The surface this binder covered was a patch of strands, loops and helices, dotted with arginines and lysines, on a SWIM-type domain-containing protein.

Here is the target: MATTEQTRCRHCHRILRSARSIALGYGPKCHGKIRKATAAQTGAHKPAAIEKARELIELGAITPLRGRRIFTVISSDGTSSYKTAAQGCTCPAGLKGRHVCYHRVAAQILTLAA

And here is the starting minibinder, 83 residues long: SREFPEAAYDYAEIWRSIALMLGEHSLASKFMALMNAIKMFPSRERELLDMFKSIVAEMKKKRPNQAKGLNEAIQDIEDMFNQ

The predicted pose of the binder on its target:
């Protein structure tokens, strides 16, 4: 029996009850929406950026900060956090503004999956 | 729309943070003033949108690369506002 009844889907915040959903951090509907939204990014961004965005989501390193458009992202080494939206990010790449960083790609995926 | 003031505040906050990190203190102060106006008068959506667009115009002159995302954010907000 799971020792916590309070594990919640990172996307919709409903309580997760099955061992699979608890391990994934998402309910099956939300996980399906995220996978579909990830696939929809094909052609819009480089494959490597899409894969990095997918990994960020699966690790739970991107979580809602407020509403459904703004997220907190934890850097890969865990030492920094960034604010990100589909249209902008406070990470070093976001400050340069030349390219859409993979944090923004992740935010685009999660916004579309909503 | 209730979504407009929440989205406008959130986008202004990200772009204030970006402006601060770029050393654009005048722009950052204008984004802060916009954030305060949204909190105080959230129903004045047309006026708030006009304020936001004015800051965007200034940012486009100073930081055209960073303003690309800001233009997308304004378009998102405008779509909420005008259908």

The binder met this patch with its first and fourth helices, reaching from R66 and K83 on the target's strands, across the loop at Q87, to L95. Every structure and outcome here was computed rather than measured, with each swap judged by how its predicted interface fared.

## Candidate 1

The predicted effect of E to K at position 13 was far weaker binding. The glutamate had formed salt bridges with target R66 and K83. With lysine the binder could not be placed reliably, plausibly because positive now faced positive.

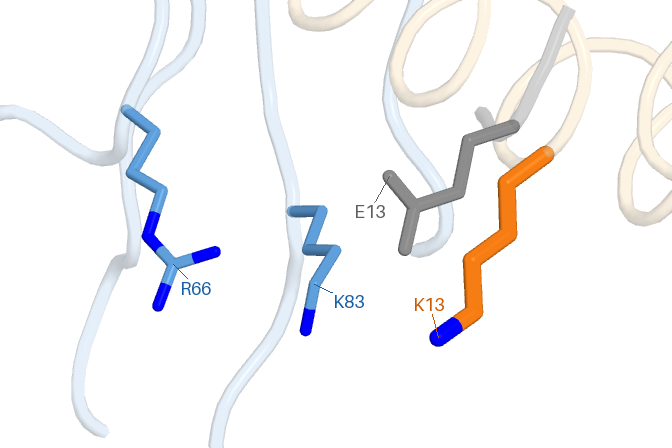
E to K at position 13, with the old side chain gray, the new one orange, and target R66 and K83 blue. Here and below, any dashes link polar atoms that lie close in one sampled model; a bond that most other predictions lack is treated as absent in the text.

## Candidate 2

With E to D at position 13, the predicted interaction was greatly strengthened. Aspartate kept both salt bridges and added contact with target I70, so the shorter acid may have allowed a closer fit. This became the best design so far.

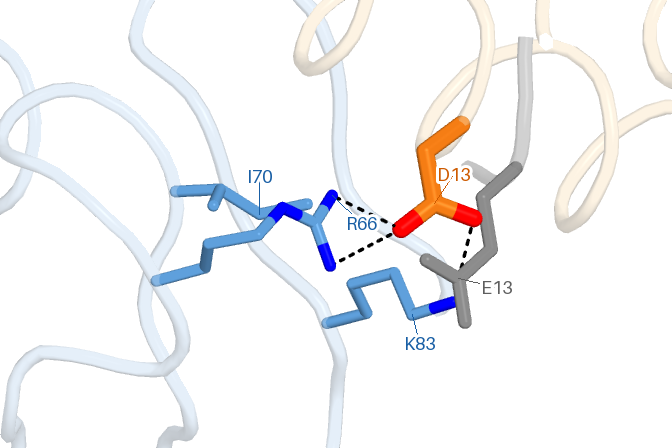
E to D at position 13, beside target R66, I70 and K83.

## Candidate 3

Now, when it came to Y to N at position 11 and M to I at 80, predicted binding got better. The tyrosine had rested against target R69 and Q87, whereas asparagine only grazed Q87. Position 80 brushed target R69 either way, while binder D76 gained a salt bridge to that arginine. Neither swap could be credited alone, and both were carried forward.

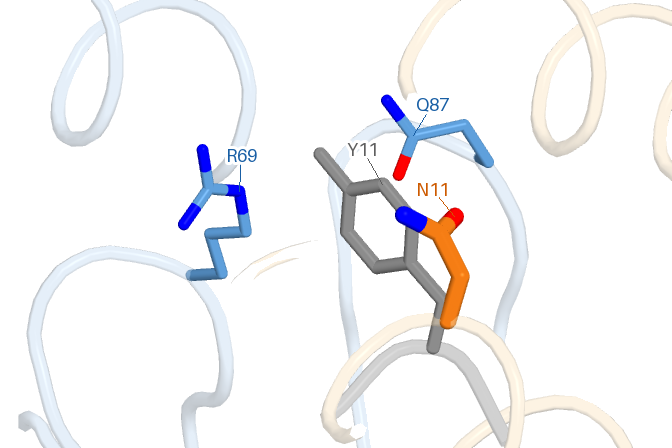
Y to N at position 11, near target R69 and Q87.

## Candidate 4

N to H at position 11 with Q to R at 66 gave a large predicted affinity loss. The glutamine had hydrogen-bonded to the backbone of target G94 and L95, and no convincing complex remained. Arginine may have suited this positive surface poorly, though the swaps were not separated.

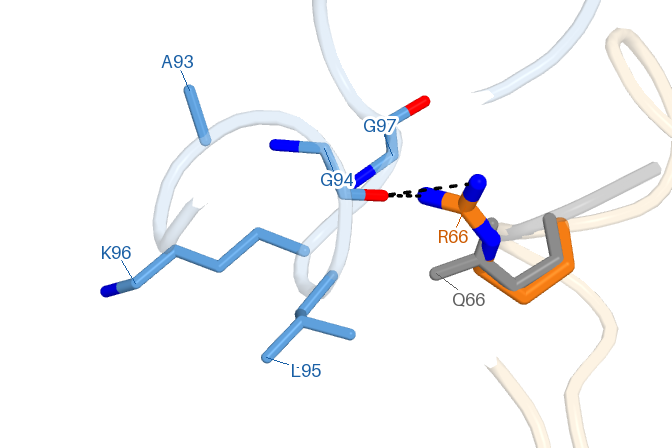
Q to R at position 66, alongside target A93 through G97.

## Candidate 5

As far as predicted binding went, Y to L at position 9 with W to S at 15 was highly detrimental. The tyrosine had leaned on target R66, and the tryptophan had skimmed Q87 and G88. Neither smaller replacement held a steady contact, suggesting that one or both rings had been useful.

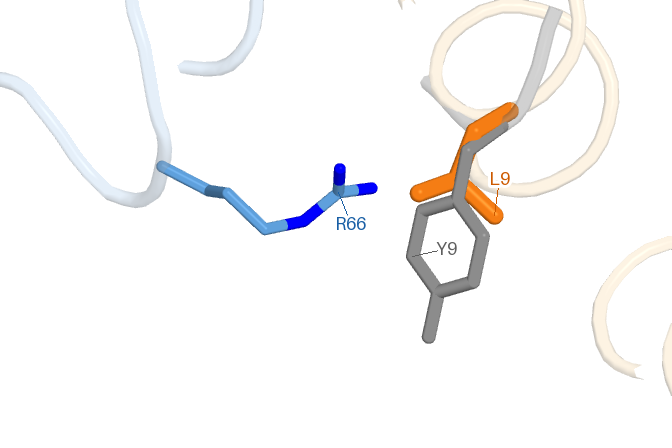
Y to L at position 9, next to target R66.

## Candidate 6

Swapped into the best design so far, E to I at position 6, D to N at 13 and E to N at 72 severely impaired modelled binding. The binder's placement became uncertain, probably because neutral asparagines could not replace the salt bridges from D13 to target R66 and K83, and from E72 to target R104.

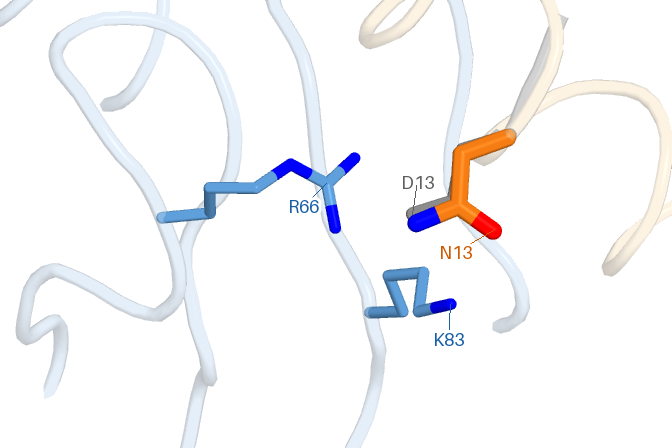
D to N at position 13, overlaid on the earlier pose by target R66 and K83.

## Candidate 7

The expected effect of Y to Q at position 9 and D to K at 10 was much weaker binding. Both original residues had engaged target R66, one through its ring and one through a salt bridge. No dependable arrangement emerged, perhaps because lysine repelled that arginine.

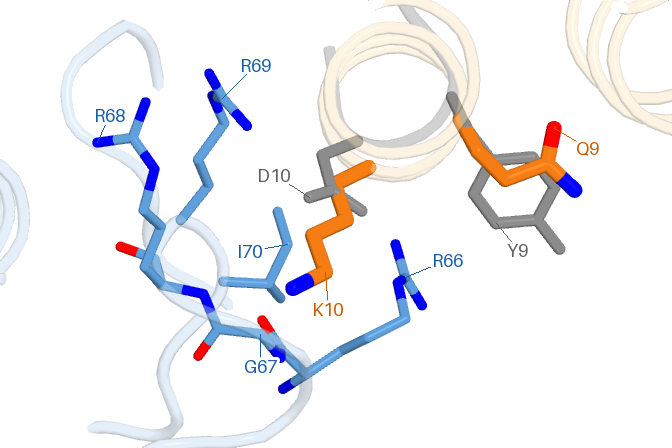
Y to Q at position 9 and D to K at 10, overlaid on the earlier pose by target R66 through I70.

## Candidate 8

In the variant with S to E at position 17 and L to E at 22, the computed interaction was greatly weakened. Position 17 traded a hydrogen bond to target K83 for a salt bridge, but position 22 now pressed a charge against the target's greasy L95. That mismatch may have outweighed the new bridge.

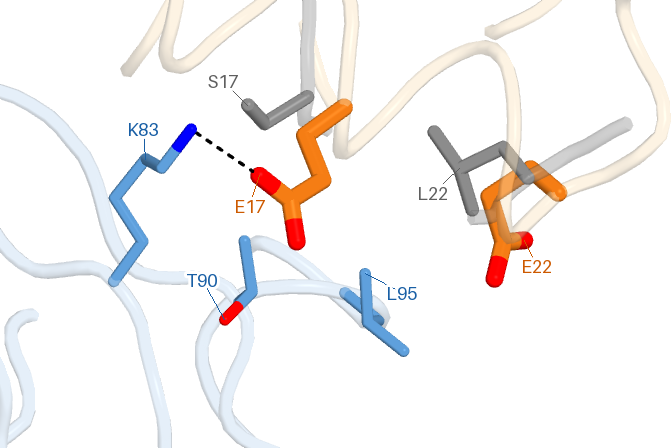
S to E at position 17 and L to E at 22, with target K83, T90 and L95.

## Candidate 9

When it came to N to E at position 11, D to L at 13 and A to S at 73, predicted binding got far worse. Positions 11 and 73 had bordered target Q87, and leucine could not reproduce the aspartate's bridges to target R66 and K83. Their loss may explain why the binder found no clear seat.

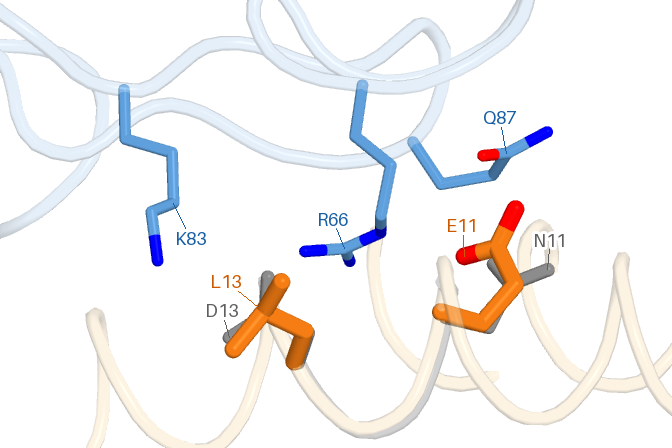
D to L at position 13 and N to E at 11, overlaid on the earlier pose by target R66, K83 and Q87.

## Candidate 10

I to F at position 18 with N to E at 65 brought a steep loss in predicted affinity. The isoleucine had nestled against target G88 and C89, while the asparagine lightly touched target K96 through R98. The complex became uncertain, possibly because the ring crowded the loop.

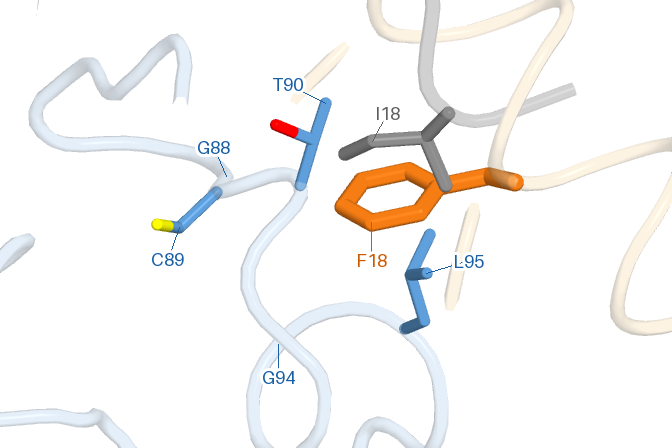
I to F at position 18, near target G88, C89, T90, G94 and L95.

## Candidate 11

For modelled binding, M to A at position 21, Q to H at 66 and D to E at 76 were together detrimental. Alanine no longer reached target T90. Histidine kept the backbone hydrogen bond to target L95 but lost the one to G94, and glutamate held target R69 but left Q87. Any of these losses could have mattered.

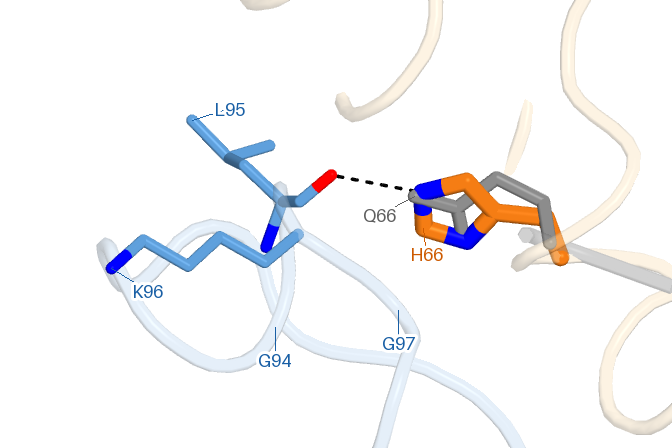
Q to H at position 66, beside target G94 through G97.

## Candidate 12

Swapped into the best design so far, E to I at position 3, E to D at 6 and N to H at 11 left predicted binding about the same. Position 3 lost its salt bridge to target R68, position 6 still grazed R69, and histidine settled against Q87. These positions seemed tolerant, but the swaps were not kept.

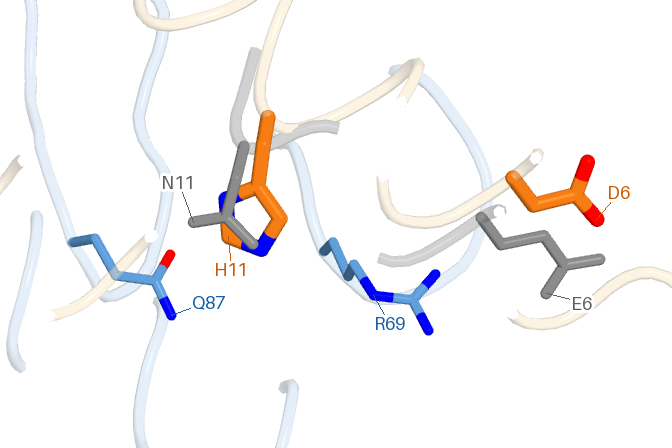
N to H at position 11 and E to D at 6, with target R69 and Q87.

## Candidate 13

The predicted effect of I to F at position 14 was far weaker binding. Isoleucine had fitted against target K83, T84, A85 and G88. Phenylalanine kept those neighbours and added I70, but binder E3, D10 and D13 each lost a contact with a target arginine. Its bulk may have shifted the helix.

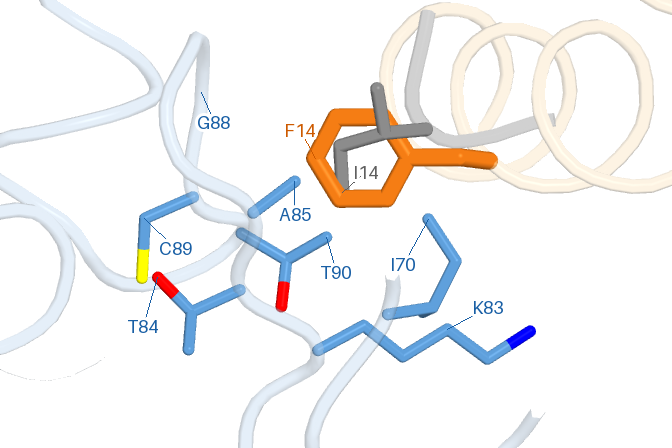
I to F at position 14, among target I70, K83, T84, A85 and G88.

## Candidate 14

In the variant with D to P at position 13 and D to G at 76, the predicted interaction was sharply weakened. The acids that had paired with target R66, K83 and R69 were gone, and no trustworthy pose remained. Proline and glycine also tend to destabilize helices.

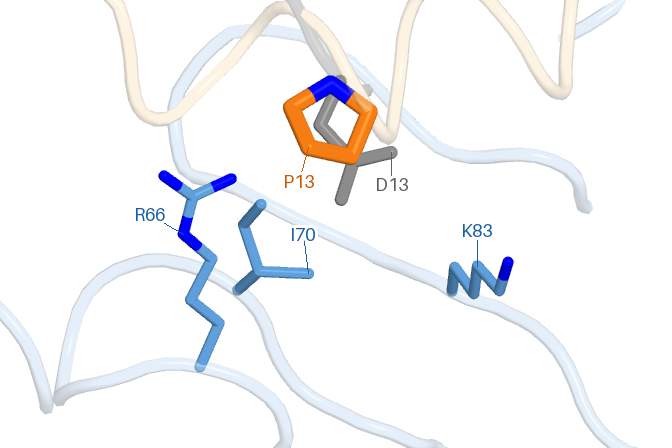
D to P at position 13, by target R66, I70 and K83.

## Candidate 15

Now, with A to L at position 73, expected binding got far worse. The small alanine had sat directly against target Q87. The variant had no well-defined placement, suggesting too little room for leucine.

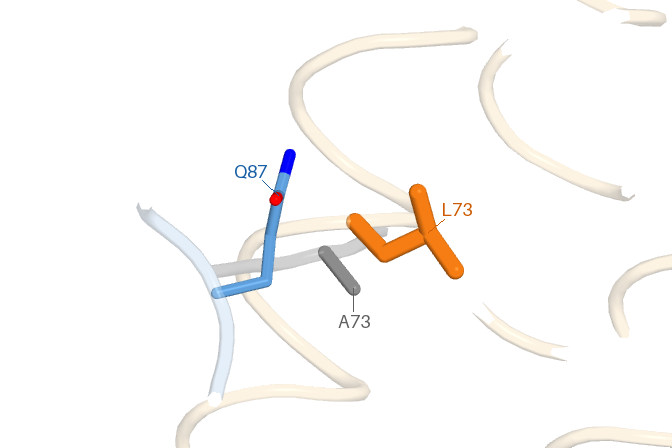
A to L at position 73, facing target Q87.

## Candidate 16

E to V at position 6 with D to P at 10 produced a large predicted affinity loss. Position 6 stayed at the fringe of target R69. Proline still lay against target R69 and I70 but lacked the salt bridge to R66, and it may also have distorted the helix.

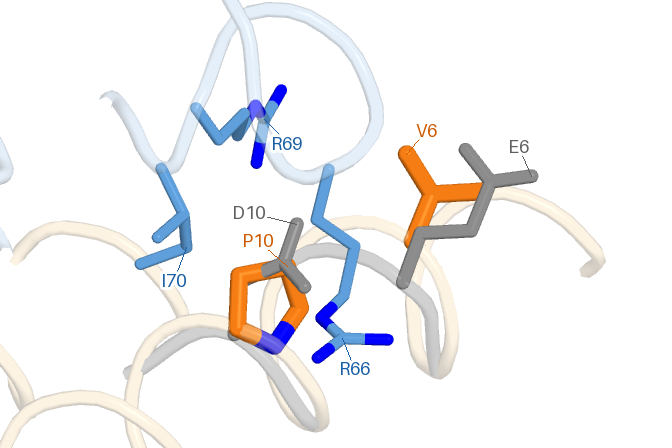
D to P at position 10 and E to V at 6, near target R66, R69 and I70.

## Candidate 17

As far as predicted binding went, S to G at position 43, A to D at 57 and A to S at 73 were beneficial. The first two, in a loop and the third helix, made no steady target contact before or after. Serine stayed against target Q87, and binder N65 gained a backbone hydrogen bond to target K96 and contact with G97. Other contacts were lost, so the cause remained unclear. All three swaps were kept.

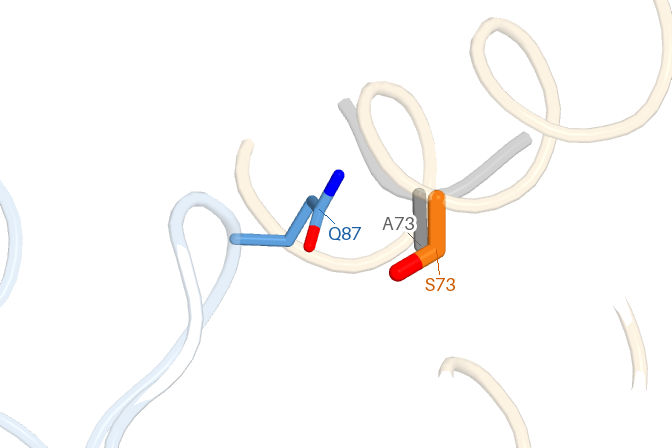
A to S at position 73, facing target Q87.

## What the predictions favored

That last candidate was the best overall, predicted to bind far better than the start. It carried the swaps from candidates 2, 3 and 17.

Here is its sequence: SREFPEAAYDNADIWRSIALMLGEHSLASKFMALMNAIKMFPGRERELLDMFKSIVDEMKKKRPNQAKGLNESIQDIEDIFNQ

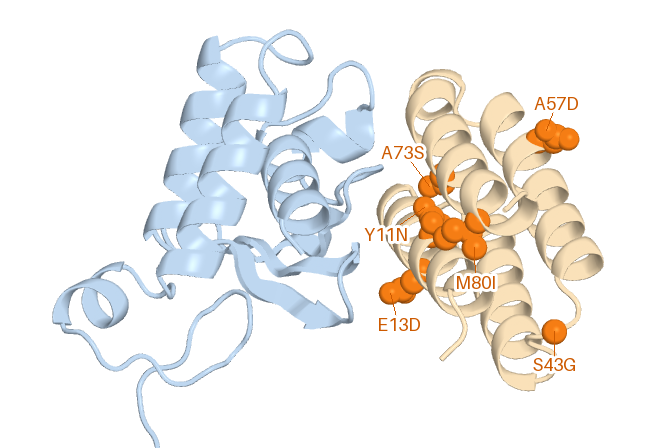
The final complex, with the target pale blue, the binder pale orange, and side chains that differ from the start as orange spheres.

So what did this target want? The predictions favored acids facing its positive charges: binder D10 at target R66, and D13, clearly preferred to glutamate, at target R66 and K83. On the fourth helix, E72 and D76 paired with target R104 and R69.

The favored designs also kept isoleucines at 14 and 18 against the target's strand and loop, nonpolar M21 and L22 over target L95, and aromatics at 9 and 15. Polar S17, N65 and Q66 on the binder supplied hydrogen bonds. Many of these positions changed only in combination, so their individual roles were less certain.

The clearest things to avoid, by these predictions, were a positive charge at 13 and bulky side chains at 14 or 73. The combined swaps also argued against losing the acids at 10 and 13, setting a charge against target L95, or putting proline in the first helix.